# Antibody Fv designs against a rhodanese-like domain-containing protein

The target, a rhodanese-like domain-containing protein from unclassified Fulvivirgaceae (residues unprefixed): MIKYNLKTVLLILGVIFGYCNSAKAQSIVESVTAKELNGILEKTTDVQILDVRRPTEIVTGKIPGAANIDVAEDEFWNKFKELDKDKVYYVYGNTEGKGTSAARVMKQLGFKYVYNLKGGLKEWKSNGFELE

The starting Fv (heavy chain H: and light chain L:, each numbered sequentially): VH: EVQLLESGGRLVQPGGSLTLSCAASGFTFRKYDMSWLRQAPGKGLEWVSGIRGFYGKSYYAASVKGRFTISRDNSKNTLYLQMNSLTADDTAVYYCAKDSRDILIRNTFDYWGQGTLVTVSS VL: DIQMTQSPSTLSASVGDRVNITCRASQSVSKDFAWYQQKPGKAPKFLMYKYDKLATGVPSRFSGSGSGTEFTLTISSLQPDDFATYYCQHHRGLPYTFGQGTKVEIK

Structure prediction before any mutation:
Amino acid sequence: MIKYNLKTVLLILGVIFGYCNSAKAQSIVESVTAKELNGILEKTTDVQILDVRRPTEIVTGKIPGAANIDVAEDEFWNKFKELDKDKVYYVYGNTEGKGTSAARVMKQLGFKYVYNLKGGLKEWKSNGFELE
Amino acid sequence: EVQLLESGGRLVQPGGSLTLSCAASGFTFRKYDMSWLRQAPGKGLEWVSGIRGFYGKSYYAASVKGRFTISRDNSKNTLYLQMNSLTADDTAVYYCAKDSRDILIRNTFDYWGQGTLVTVSS
Amino acid sequence: DIQMTQSPSTLSASVGDRVNITCRASQSVSKDFAWYQQKPGKAPKFLMYKYDKLATGVPSRFSGSGSGTEFTLTISSLQPDDFATYYCQHHRGLPYTFGQGTKVEIK
């Protein structure tokens, strides 16, 4: 967000408001549980996991195979531009907040299949699932 | 330095079986997806089979599905290919290859072994 | 399956020449595209990814371009080390398939 100029952010918000009567559904980010995501990762090969925390937070562990794209970094938008918008993404932070926010922005940018991890990494850990 | 060393290639009769091994070093083996590829004499490259680093899911090209089994032993840093019901069409140099973990280059083969020759002939 | 077709099959060139190798996919592979270099008796070497980005240690005389179904590898000034067979690969989905190869040989 830091390098994304205010005019571009307002334009995105203006498009959302142009869809006013259906905007309520679009403000709700689709989610998966930790158990659902673990099952998906065991069965599926073409799944992208995005850890949107700061790199210093990664030292405490991440979901296996997750790529780190820090939403607070200046190059956040450049990294998202290079991603394939037709693939399936699962996005998470430490808890619900950052993952939900990143997923919402990705949907607004035209990503077709974006899911937040419900409860974030905290919930993943509470289920006892593997960390990298 | 990443190193991959295949072994086990030899002459086998049609209908026979063979297990290939690939010893890996220079990287954290369990974290990386691995593949077998092959190249018939004078021909191009063919992807044969892959196995994920985490979760252990394996995949196969249609030409080998049901006959070949990929596996790994993370405690020994070793990749395996069990080949059954071999035919002349399976004659090739078999390569062990490491996949990248980077989201932008995933499912490419950034390091390869030297290969091991399998010949299926009477 | 996505079929990858390279042209030419063989290319004769001299040191210093500009060389272009084309690879065409039977359907769009987006940016899920890579190039490999293979010398006789050696394993393939990872050359390029995302059709236009160099792998580690690859000299800047190599460059790539592409448009989802058609991709070009360019060597701006051919060096003796560049005489090899080049393969394209898609990784858009399973199975990953390769082109049949383009052999670059000395004129």

All structures and outcomes here are computed, and none is measured.

## 1. H:F54L + H:Y59F + L:D32E

In CDR-H2, H:F54 lies against P64, E130 and E132, and H:Y59 against T45. In CDR-L1, L:D32 pairs with K87 but sits near the like-charged D84. The design is strongly disfavored, and the starting sequence stays. No reliable pose emerges, so contacts cannot show which mutation is responsible.

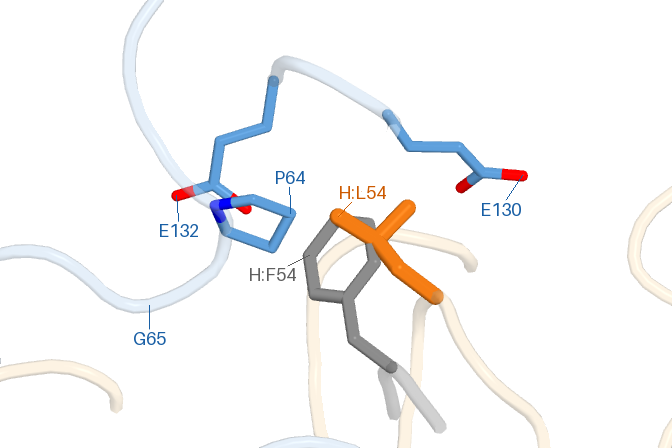
H:F54L near P64, E130 and E132, with the old side chain gray, the new one orange and target residues blue. Here and below, any dashes link polar atoms that lie close in one sampled model; the discussion ignores those that don't recur across predictions.

## 2. H:Y55N + L:D32G

H:Y55, in CDR-H2, covers L41 and E42 on a target helix, while L:D32 pairs with K87. Binding is predicted to be much weaker, and both mutations are dropped. The pose is uncertain, but asparagine plausibly covers the leucine less well than a ring does.

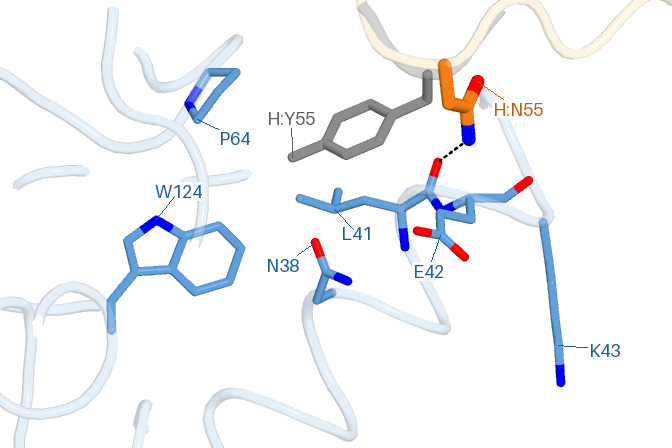
H:Y55N near N38, L41 and E42.

## 3. H:R30K + H:F54L + H:Y59F

H:R30, in CDR-H1, forms a salt bridge with E130, beside H:F54; H:Y59 touches T45. The calculation heavily disfavors the combination and yields no dependable pose. Design 1 shares both CDR-H2 mutations, which casts suspicion on that pair without separating them.

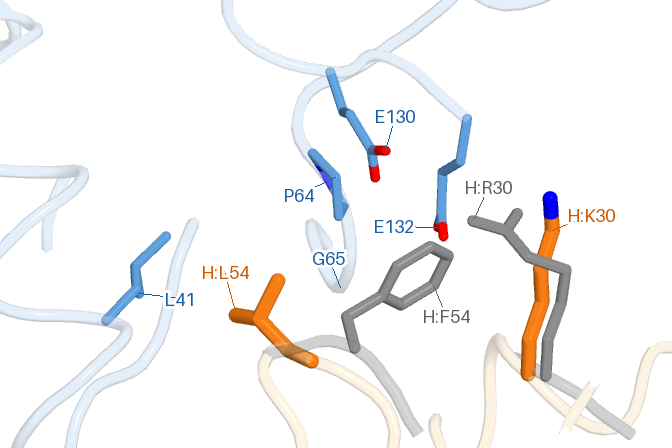
H:F54L and H:R30K near P64, E130 and E132.

## 4. H:Y55R + L:R92D

H:Y55 rests on L41 and E42, and L:R92, in CDR-L3, pairs with D84. These mutations are predicted to impair binding severely and are discarded. The binding mode is unresolved, though the charge reversal would be expected to turn attraction to D84 into repulsion.

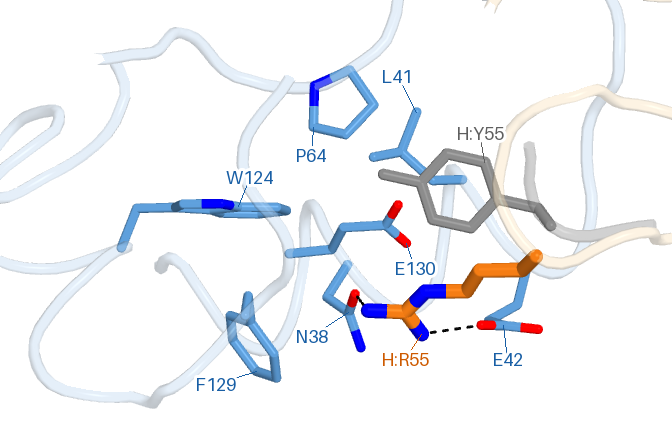
H:Y55R near L41, E42 and W124.

## 5. H:F54H + H:K57E

H:F54 sits against P64, E130 and E132, while H:K57, in the same loop, only grazes E42, K43 and T45. The result is computed to be very unfavorable, with no trustworthy pose. Histidine offers less nonpolar surface, and the glutamate may be unwelcome near E42.

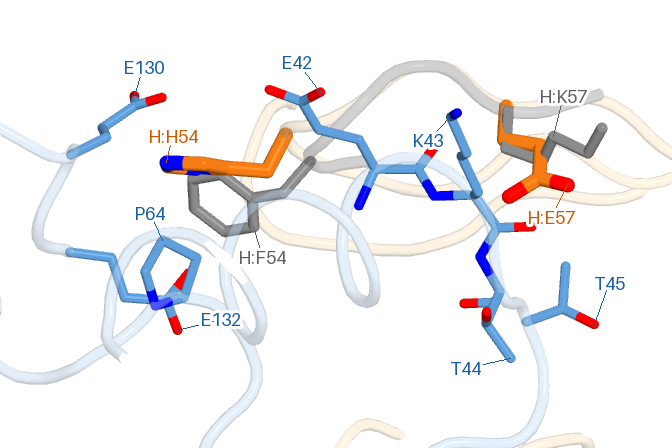
H:F54H and H:K57E with E42, K43, P64 and E130.

## 6. H:F54Y + H:Y55V

These neighboring rings cover the P64 patch and the L41 patch, respectively. The design is disfavored, though less than the earlier ones, and the start remains the best design so far. Its placement is uncertain; keeping a large ring at H:54 may limit the damage.

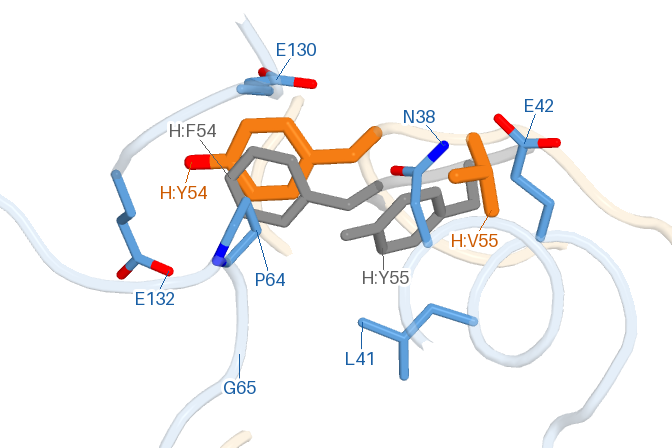
H:F54Y and H:Y55V laid onto the earlier pose, near L41, E42 and P64.

## 7. H:F54A + H:I103S

H:F54 covers P64, and H:I103, in CDR-H3, nestles among Q48, L50, A67 and L83. Predicted binding weakens greatly, so neither mutation stays. No convincing pose is found, but both substitutions remove hydrophobic bulk, which probably leaves these patches poorly covered.

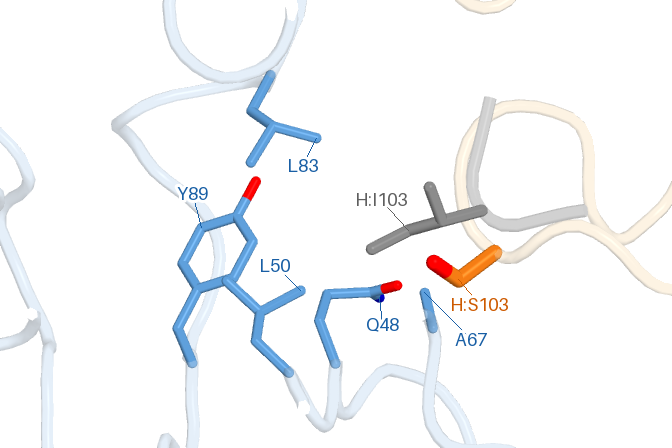
H:I103S laid onto the earlier pose, near Q48, L50, A67 and L83.

## 8. H:R101L + L:S30D

H:R101, in CDR-H3, pairs with E132 despite lying near the positive K62. L:S30, in CDR-L1, just brushes D84. The calculation strongly disfavors the design and cannot place it reliably. Losing the salt bridge and adding an acid near D84 could each outweigh any relief beside K62.

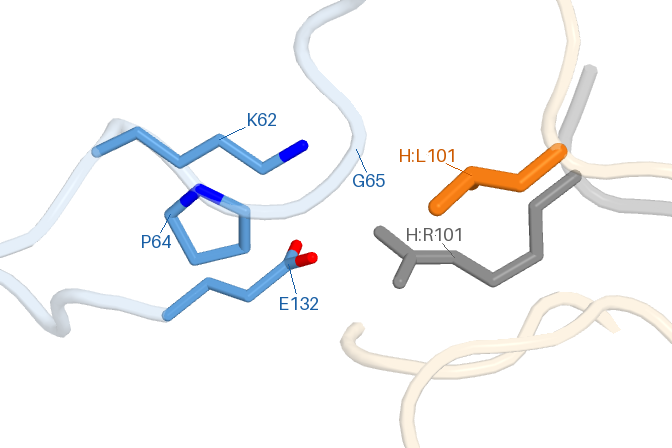
H:R101L near K62 and E132.

## 9. H:R52Y + H:L104K + L:D32W

H:R52, in CDR-H2, hydrogen-bonds to the backbone of L41 and T44. H:L104, in CDR-H3, leans on E82, and L:D32 pairs with K87. This design is predicted to bind far more weakly and is set aside. With no settled pose, the cause is unclear, although tyrosine is unlikely to reproduce arginine's backbone bonds.

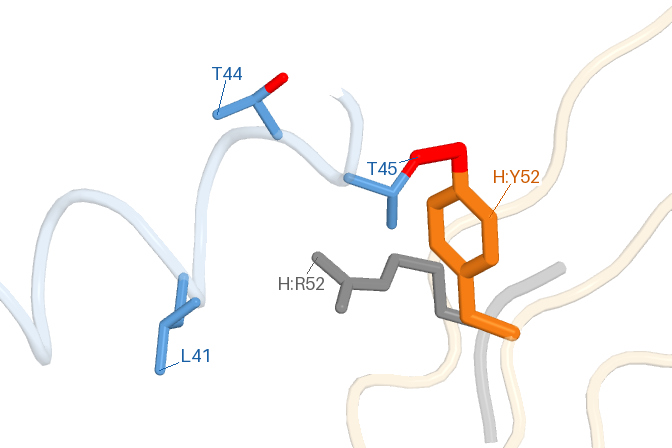
H:R52Y near L41, T44 and T45.

## 10. H:F54W + L:D32S

H:F54 contacts P64, E130 and E132, while L:D32 is attracted to K87 and repelled by D84. The modelled interface improves, making this the best design so far.

H:W54 keeps the packing and adds a hydrogen bond to E130, and L:S32 only skims D84 and K87. Elsewhere, L:K50 gains a salt bridge with E82, and H:R106 loses its bond to the G65 backbone. The broader ring and reduced repulsion may both help, but neither mutation is tested alone.

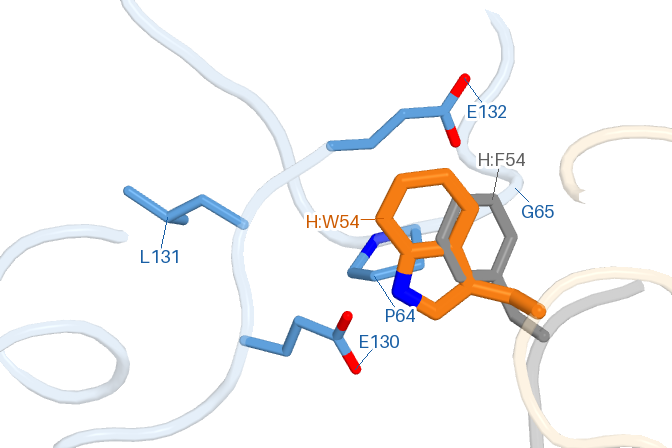
H:F54W near P64, E130 and E132.

## 11. H:R52E + H:W54F

In design 10, H:R52 lies against T45 and bonds to its backbone, while H:W54 covers P64 and bonds to E130. The modelled interface deteriorates sharply, so design 10 stands.

H:E52 hardly reaches L41, T44 or T45, and H:F54 packs without the hydrogen bond. New contacts from H:K57 to T44 and H:N107 to D46 do not compensate. Glutamate cannot donate to backbone carbonyls as arginine can, a likely part of the loss.

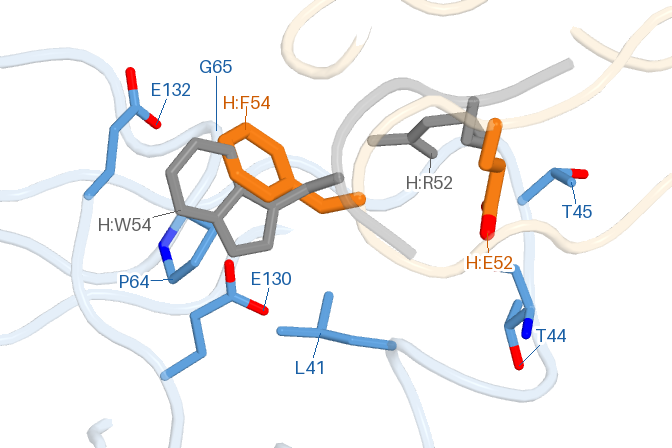
H:W54F and H:R52E with T44, T45, P64 and E130.

## 12. H:Y55A + H:Y59L

H:Y55 now spans L41, E42 and P64, and H:Y59 rests on T45. The pair is computed to be highly unfavorable and is not kept.

H:A55 retains only a faint contact with E130, whereas H:L59 lies along K43, T44 and T45. H:R52 picks up L41, and H:K31 leaves E132. The missing H:55 ring is the likelier cause, consistent with the other replacements there.

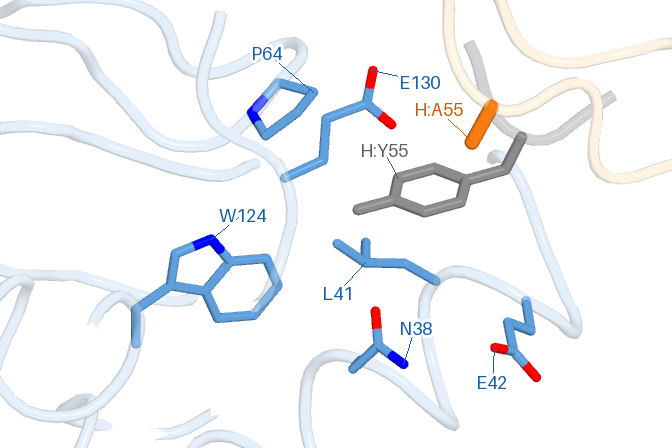
H:Y55A near L41, E42 and P64.

## 13. L:S32A + L:R92V

L:S32 lightly touches D84 and K87, while L:R92 forms salt bridges with D84 and D86. The mutations are predicted to impair binding, leaving design 10 in place.

L:A32 makes no lasting contact, L:V92 merely brushes K87, and H:W54 loses its bond to E130. As with L:R92D, this acidic loop loses a positive partner, which probably matters most.

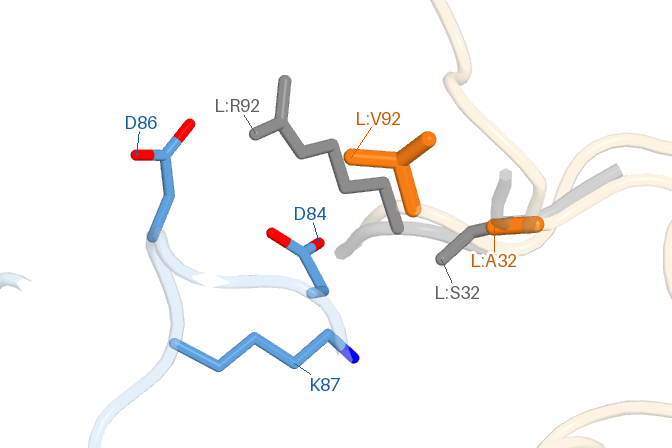
L:R92V and L:S32A near D84, D86 and K87.

## 14. H:R30I + H:S58G + H:Y59D

H:R30 by now scarcely touches E130. In CDR-H2, H:S58 grazes T45 and H:Y59 lies against it. The design is predicted to bind much more tightly and becomes the best design so far.

H:G58 makes a backbone-to-backbone hydrogen bond with E42. H:D59 packs against T44 and bonds to it and to the T45 backbone, while H:I30 has no steady contact. H:D33 gains T45, and H:R52 reaches L41 and the V47 backbone. Lost are the H:W54 bond to E130 and the contacts of H:K31 with E132 and H:Y55 with P64. Smaller residues plausibly let CDR-H2 settle closer to the helix end, though the mutations' shares are unknown.

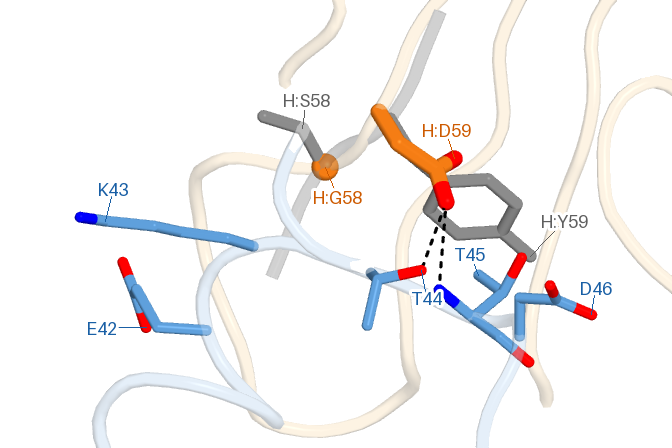
H:Y59D and H:S58G near E42, T44 and T45, with the old binder laid onto the new pose.

## 15. H:D59S + H:I103R

H:D59 bonds to T44 and the T45 backbone, and H:I103 fills the patch around L50, A67 and L83. The calculation strongly disfavors the pair, and both are dropped. No credible pose results. Arginine would put a charge on a largely nonpolar surface, and serine may not sustain the aspartate's bonds.

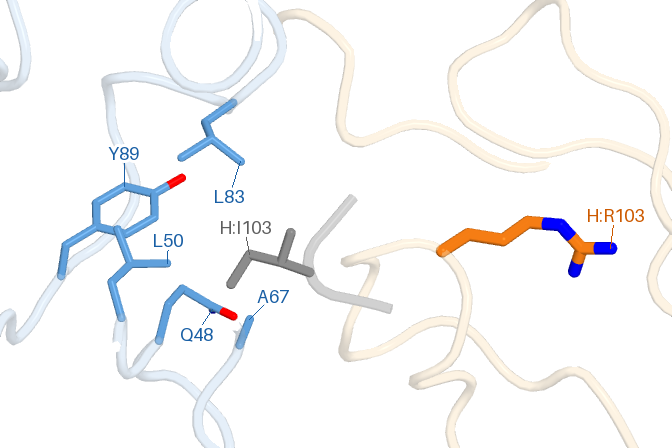
H:I103R laid onto the earlier pose, near L50, A67 and L83.

## What the predictions favor

The best overall is design 14, which carries H:R30I + H:F54W + H:S58G + H:Y59D + L:D32S and is strongly favored over the start, with a confidently modelled interface: VH: EVQLLESGGRLVQPGGSLTLSCAASGFTFIKYDMSWLRQAPGKGLEWVSGIRGWYGKGDYAASVKGRFTISRDNSKNTLYLQMNSLTADDTAVYYCAKDSRDILIRNTFDYWGQGTLVTVSS VL: DIQMTQSPSTLSASVGDRVNITCRASQSVSKSFAWYQQKPGKAPKFLMYKYDKLATGVPSRFSGSGSGTEFTLTISSLQPDDFATYYCQHHRGLPYTFGQGTKVEIK

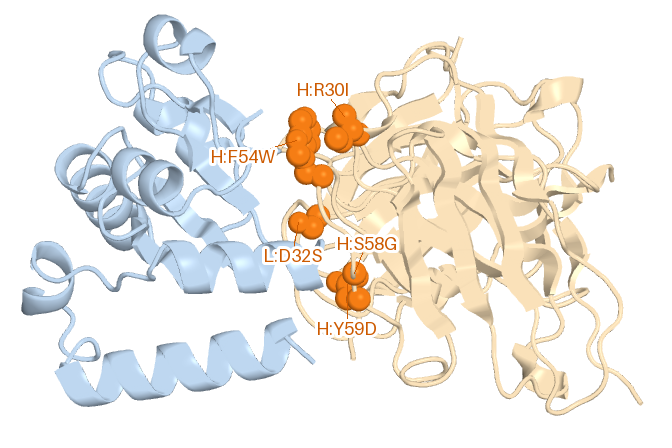
The final complex, with the target pale blue, the binder pale orange and side chains that differ from the start as orange spheres.

The predictions favor large aromatics on neighboring patches: tryptophan at H:54 over P64, E130 and E132, and tyrosine at H:55 over L41 and E42, where it also bonds to N38. The L50, A67 and L83 patch appears to need a hydrophobic side chain such as H:I103.

The stretch from E42 to V47 is best served by hydrogen bonds, many to its backbone, from H:R52, H:G58 and H:D59, supported by H:R106, H:N107, L:L94 and L:Y96. Acidic target residues take positive partners: L:R92 for D84 and D86, L:K31 and L:K50 for E82, and H:R101 for E132. Small, neutral L:S32 bonds to D84 in the final model.

The calculations argue against losing the H:54 or H:55 rings, making H:103 polar, replacing H:R52, H:R101 or L:R92, and adding acids near D84. Every design changes several residues, so these single-position preferences remain inferences.